Mutating a minibinder against an anti-sigma factor antagonist

An arginine with a proline as its next neighbour stands on a helix of our target, an anti-sigma factor antagonist from Saccharothrix. The site around it includes a second arginine, a run of three serines, and loops bearing a methionine and a glutamate. The binder is an 89-residue minibinder. Every structure and binding outcome here is a computer prediction, and none has been measured.

Target sequence: MSEEPTSAPITVRADTIGDVPVLRIAGELDMQTTEVVRGELLVRLDVAGGPLVLDLTEVTFLSSSGLALLVEAAQHAERRGTAFVIAAAHRAVLRPIQATNLDEELPVYPRLDHALAALGGPTGARTSSPGD

Starting binder: NAELEEEYRFLSEVFRRLGRNYRSLARAWARYRAERGRMSPEERRRTREYLEQNTRFFRVDVLLFIAELLAFIRAVRAWRAGLPIPPIR

A model of the two together, with the target as the first chain:
């Protein structure tokens, strides 16, 4: 079990930006790597109780097994009443979502800052526009 | 045409990754067939269901690639005919 390099082609990192948990994925989401991400993702949705961003901006390939995981995660978050959003930029990720007409069902944003803003994070009142 | 060249490179990369995924799935099936006699009935069922699900996913991946390839072929034909190139989906 510990000898299996199932996660070798993929990196999963937990991070926090502006008090929002971010799960960062880098590499390729295929049959073998999807199960690694599934374990991390669903557990965090269960125990977080708050918003979660799945950052796929460094993912370079998404198979349909990975796409099914994204749908499962979104449905899981909805059942728990937690905010869940996805950041994704690479054509190899965006194309499958669009081709299956899941772009209306998955909360996908083109950049991480857009995904954070969609959660109602601190996007206004920055120093560039103090106003007051 | 730079846009068509980029699409060709993208589709080539997808095809290459499909080939890798096919071989990985084929090896997983071969391993299952070799090892199923040493598995409990529950292990066999779970492993078979997992492999069958990923086979269905792979079929979807192939169908999506075919759809993308057909769209690319249509774009190339339009370009060769001097017509506006349709959006590549």

In the starting model, the binder's first helix pairs E7 with target R91 and R95, rests F10 against target R91 and A92, and pairs R17 and R20 with target E28. On the second helix, F57 lies over target S64, S65 and A68, D61 hydrogen-bonds to target S64, and E68 forms a salt bridge with target R95. Each design mutates the incumbent, meaning the best binder so far, and is compared with it.

Is I88→W a neutral change as far as binding goes? Yes, it is predicted to be neutral. This binder loop isoleucine only grazes target R95, whereas tryptophan lies against it. The added contact brings no clear benefit, and the starting design remains the incumbent.

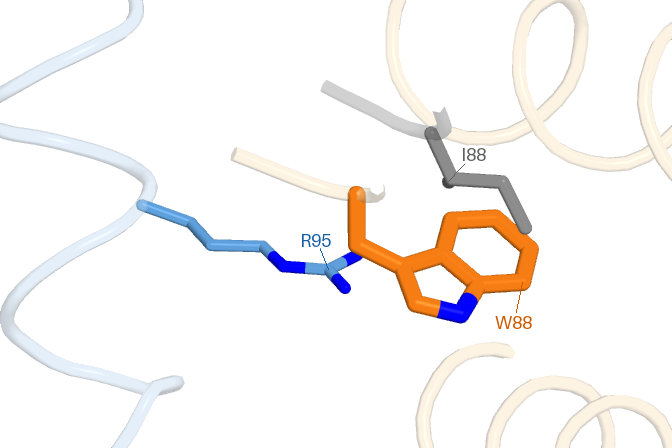
I88→W beside target R95, with the old side chain in gray, the new one in orange and target residues in blue. Throughout, dashed lines are the polar contacts of just the one model drawn; the discussion ignores those that don't recur across predictions.

Does R89→Y cost us anything in binding? No, predicted binding holds. The arginine at the binder's end hydrogen-bonds to target R95 through its backbone, and tyrosine replaces that bond with packing against the same residue. The exchange appears to be even, and it is not kept.

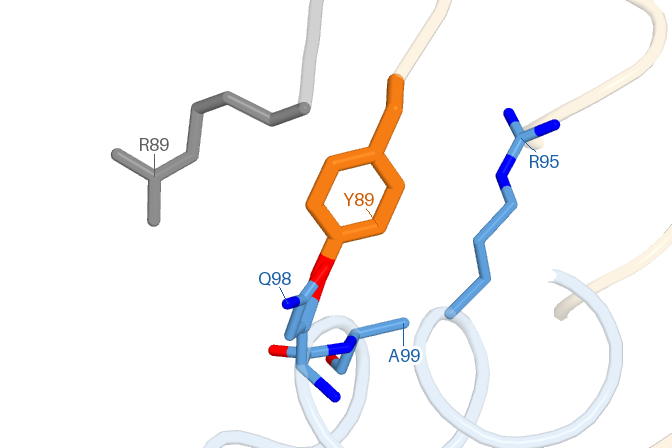
R89→Y with target R95, Q98 and A99.

Could you say whether E68→R is a favourable change? No, it is predicted to be unfavourable. The second-helix glutamate forms a salt bridge with target R95, and with arginine in its place the binder cannot be positioned reliably. Repulsion between two positive side chains is the likely cause. The incumbent stands.

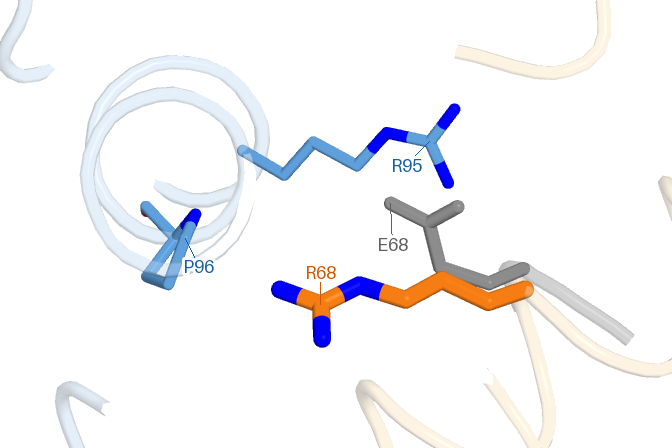
E68→R with target R95 and P96.

Could E6→Q/F10→W/N54→Y/F57→M weaken the interaction? Yes, it is expected to weaken it greatly. In the incumbent, E6 brushes target R91, F10 meets R91 and A92, N54 meets M31, and F57 covers S64, S65 and A68. The mutant has no dependable modelled arrangement. Larger rings at 10 and 54 may crowd the interface, or the ring at 57 may be missed, but these causes cannot be separated. The set is discarded.

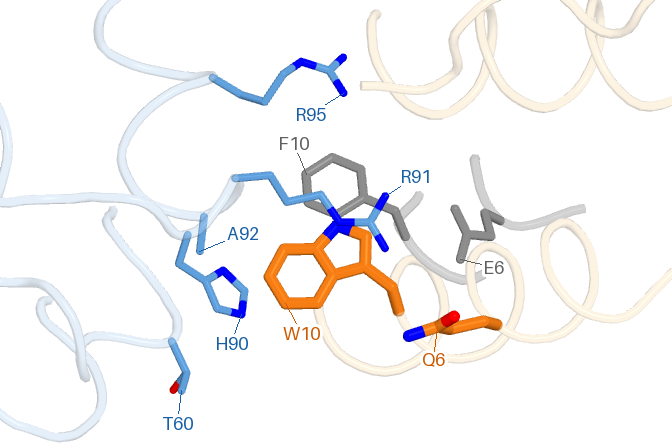
F10→W and E6→Q with target T60, H90, R91, A92 and R95.

Is R89→Q neutral for binding? Yes, the computed result is about the same. Glutamine loses the backbone hydrogen bond to target R95 and keeps only a glancing contact, while binder R20 picks up target S7. As with tyrosine, that bond seems dispensable. The incumbent keeps R89.

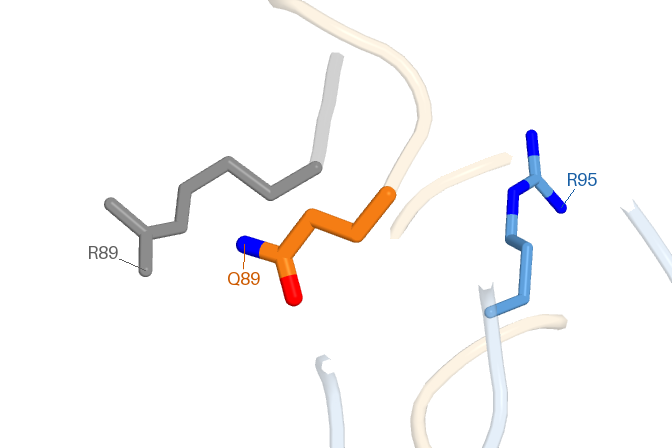
R89→Q with target R95.

Does V60→L cost any binding? No, there is no predicted cost. Valine on the second helix sits against target S64, and leucine, though larger, hardly meets it. Binder L64 gains a contact with target P96, which may compensate. The mutation is not carried forward.

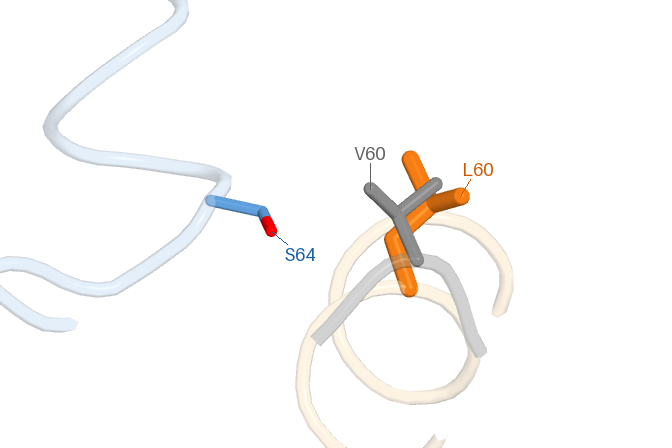
V60→L with target S64.

Would you call I88→D favourable? It is predicted to be neither favourable nor harmful. Aspartate gives up the isoleucine's faint contact with target R95 and finds no lasting partner, despite its complementary charge. With both tryptophan and aspartate tolerated, this loop side chain seems to matter little here. The incumbent is unchanged.

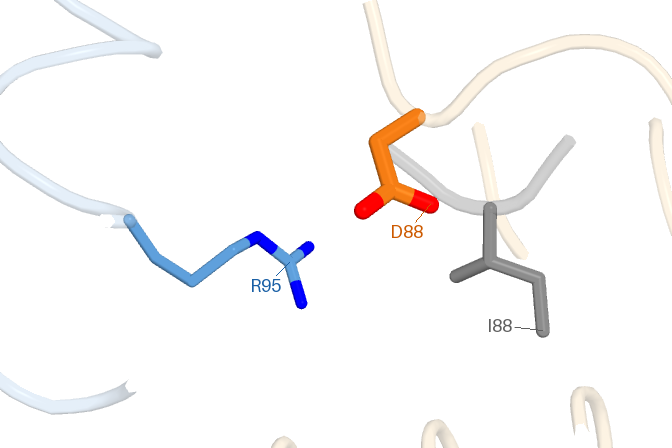
I88→D with target R95.

Could F10→Y weaken the interaction? That is unlikely, since modelled binding stays similar. Tyrosine preserves the first-helix ring's contacts with target R91 and A92 and adds one with R95. The shared aromatic ring probably does the useful work, and F10 stays.

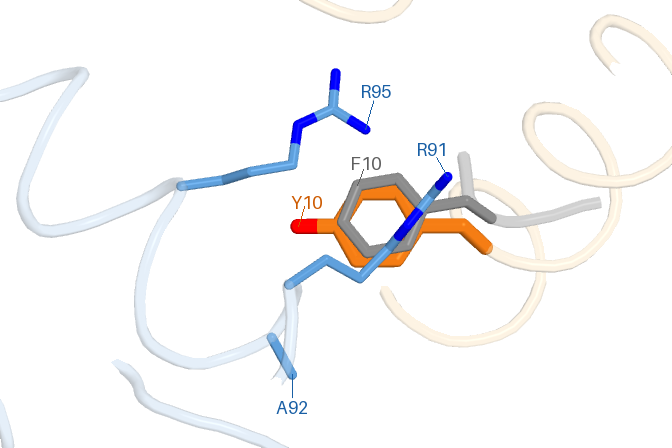
F10→Y with target R91, A92 and R95.

Is E7→K/F10→Y/F57→P/E68→L a neutral change? No, it is predicted to be highly detrimental, and no trustworthy placement of the binder emerges. The design removes both acids that pair with target R95, and puts a positive lysine where E7 also paired with R91. Proline takes away the ring over target S64, S65 and A68 and may distort the second helix. F10→Y was tolerated alone, but blame cannot be assigned within this combination, which is dropped.

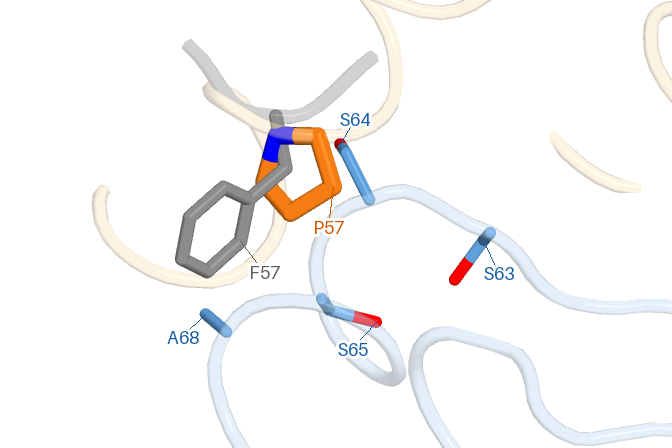
F57→P, with the variant laid onto the earlier design's pose, beside target S63, S64, S65 and A68.

Does E6→L/E13→D/F57→W/V60→S cost us anything? No, it gains predicted binding. W57 keeps the phenylalanine's backbone hydrogen bond to target S64 and its packing against S64, S65 and A68. S60 touches S64 more lightly than valine did, and neither L6 nor D13 holds a steady contact. Elsewhere, binder N21, S24 and L64 gain contacts with target D30, Q32 and P96, respectively. A broader ring with a smaller neighbour may fit these small target residues better, though no mutation is tested alone. All four enter the new incumbent.

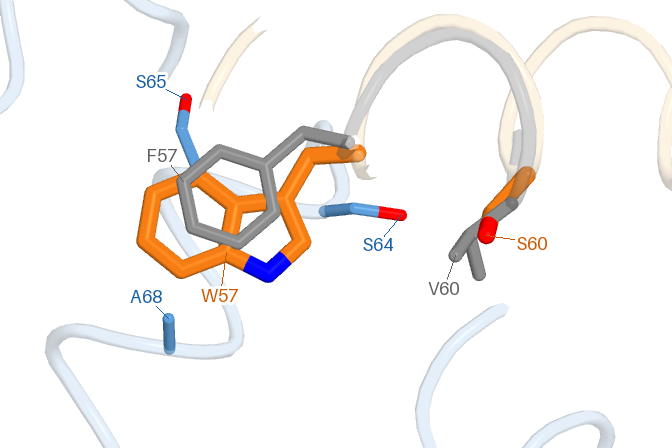
F57→W and V60→S with target S64, S65 and A68.

Could you say whether E68→L favours binding? Yes, the prediction is favourable. Leucine gives up the salt bridge to target R95 but still lies against that residue, and it also reaches P96 and A99. The binder shifts, bringing W57 onto target M31 and losing links to target E28, D30 and Q32 from R20, N21 and S24. Proline, alanine and the arginine's carbon chain offer a nonpolar patch that plausibly suits leucine better than either charged residue. This suggests that the earlier design containing E68→L suffered from its other mutations or its different background. L68 joins the incumbent.

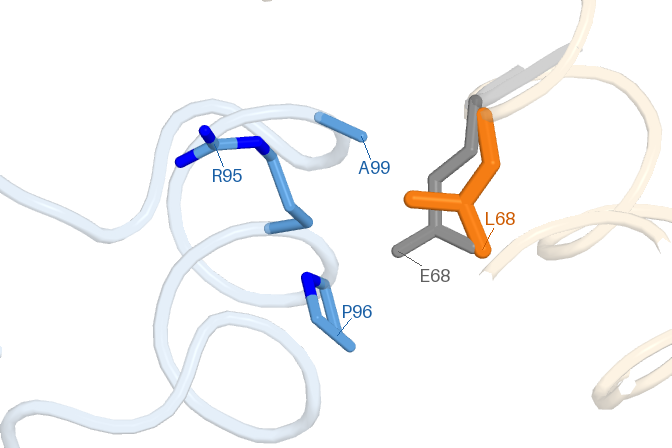
E68→L, with the old binder laid onto the new pose, beside target R95, P96 and A99.

Could L6→H/F10→I/N54→E/R89→L weaken the interaction? Yes, the predicted weakening is large. Where F10 covers target R91, A92 and R95, isoleucine meets H90 and R91. E54 keeps target M31 and adds a hydrogen bond to S65, while positions 6 and 89 remain marginal. The binder moves, gaining polar links to target T60, E28 and Q32 but pulling W57 off M31. Losing the ring at 10 is a plausible cause, though it is not isolated. None of the four is kept.

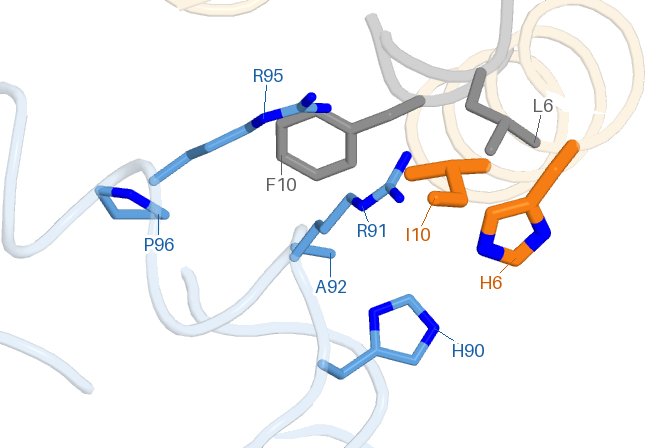
F10→I and L6→H with target H90, R91, A92, R95 and P96.

Is Y50→T/S60→N/D61→T/L68→V neutral as far as binding goes? No, it is computed to be detrimental. T50 loses a faint contact with target Q32, and N60 loses the serine's backbone hydrogen bond to target S64, although T61 preserves the aspartate's bonds there. V68 still meets target R95 but no longer P96 or A99. Its shorter reach may contribute to a loss that new contacts from binder F65 to target F61 and P96 do not offset. The incumbent stays.

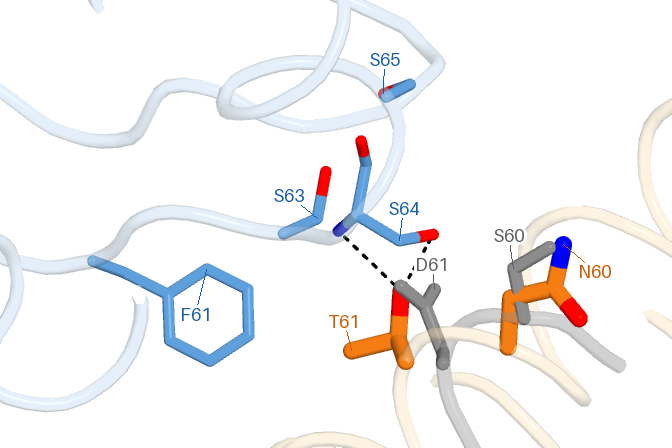
D61→T and S60→N with target F61, S63, S64 and S65.

Does L6→I carry a cost in binding? No, binding is expected to hold. On the first helix, isoleucine settles against target R91, which leucine only skims, and binder I88 gains target Q98. These extra contacts yield no clear advantage, so L6 remains.

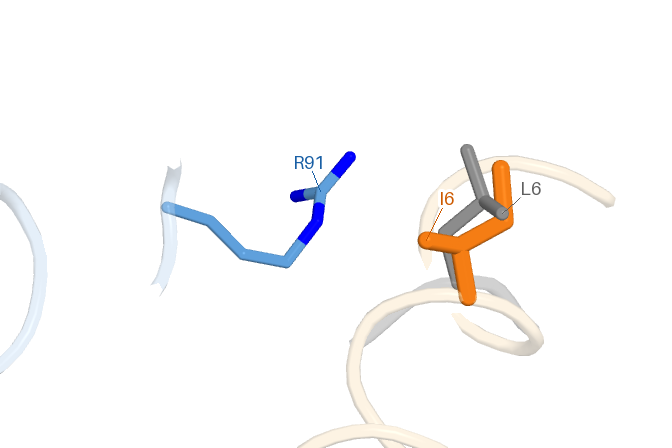
L6→I with target R91.

Would N21→D count as a favourable change? It is predicted to be neutral. The first-helix asparagine makes only slight contact with target M31, and aspartate has no consistent partner. There seems to be little to lose here, and the incumbent keeps N21.

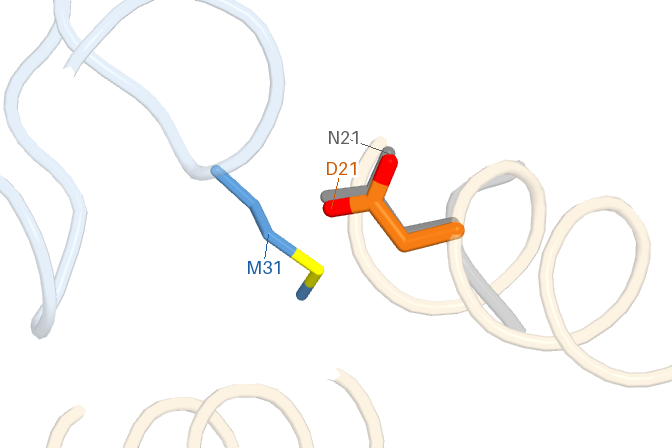
N21→D with target M31.

Could E7→D weaken the interaction? That is unlikely, as it is predicted to strengthen it. Aspartate retains the salt bridges to target R91 and R95 while giving up the glutamate's packing against R95. Binder L6, F10 and A67 gain contacts with target R91, P96 and A99, respectively. An acid shorter by one carbon may let the surrounding surfaces sit closer while preserving the charge pairing. D7 is carried forward.

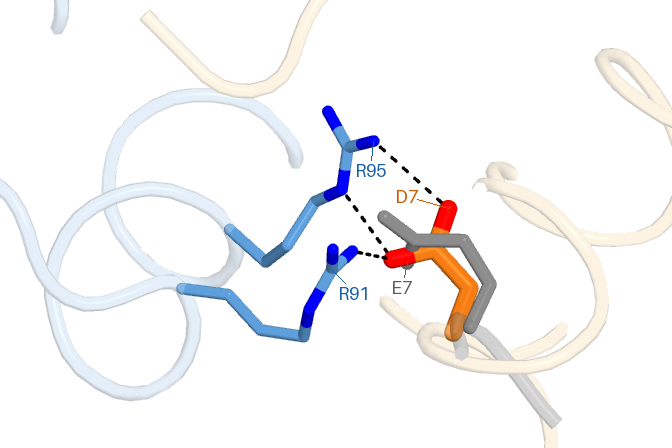
E7→D with target R91 and R95.

Is F10→E a neutral change? No, it is predicted to be very detrimental. Phenylalanine lies across target R91, A92, R95 and P96, and glutamate trades that packing for salt bridges to the two arginines. The binder shifts and gains contacts near target E28, but E3 and L6 lose their hold on R91, and D7 loses its bridge to R95. The new acid probably competes with existing ones while leaving a nonpolar surface uncovered. F10 is retained.

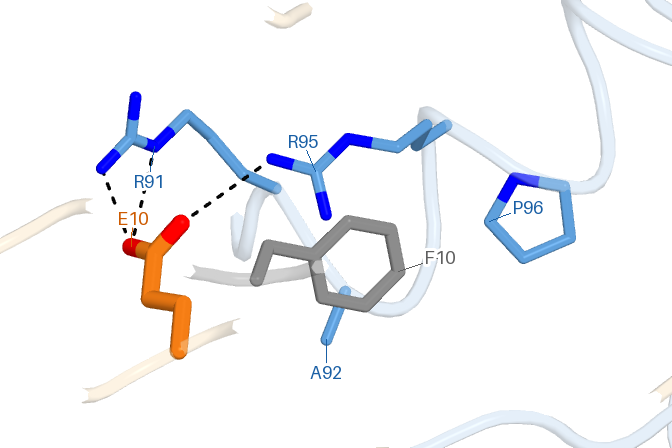
F10→E with target R91, A92, R95 and P96.

The best design overall is therefore the incumbent carrying E6→L/E7→D/E13→D/F57→W/V60→S/E68→L. Its predicted binding is far better than that of the start, and its interface is modelled with confidence.

Final binder: NAELELDYRFLSDVFRRLGRNYRSLARAWARYRAERGRMSPEERRRTREYLEQNTRWFRSDVLLFIALLLAFIRAVRAWRAGLPIPPIR

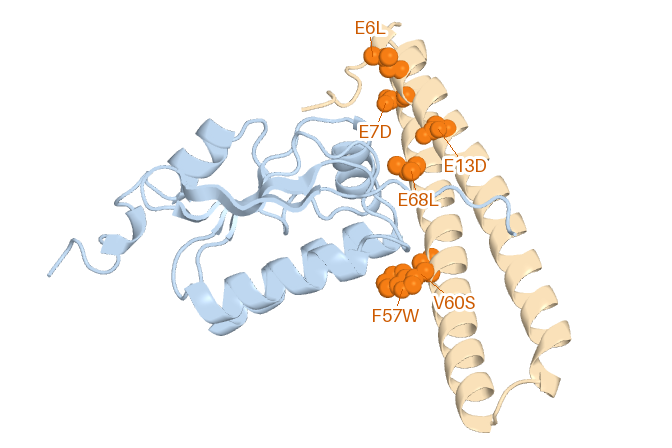
The whole final complex, with the target in pale blue, the binder in pale orange and the side chains that differ from the start as orange spheres.

The predictions favour a binder that meets the target's R91 and R95 with both charge and nonpolar surface. On the binder's first helix, that means an acid at 7, preferably aspartate, supported by E3, and an aromatic ring at 10, where phenylalanine and tyrosine perform alike in the starting design. Farther along, binder R17 pairs with target E28. On the second helix, they favour leucine at 68 against target R95, P96 and A99, flanked by binder L64 and A67. The best design also has a hydrogen-bonding side chain at 61 for target S64 and a large aromatic at 57 over target M31, S64, S65 and A68, although tryptophan's advantage is seen only within a group of mutations.

The predictions argue against glutamate at binder position 10 and arginine at 68. Less directly, combined mutations warn against removing the rings at 10 and 57, reversing the charge at 7, or shortening L68. The single substitutions tried at 6, 21, 60, 88 and 89 make little predicted difference, even when they add a contact.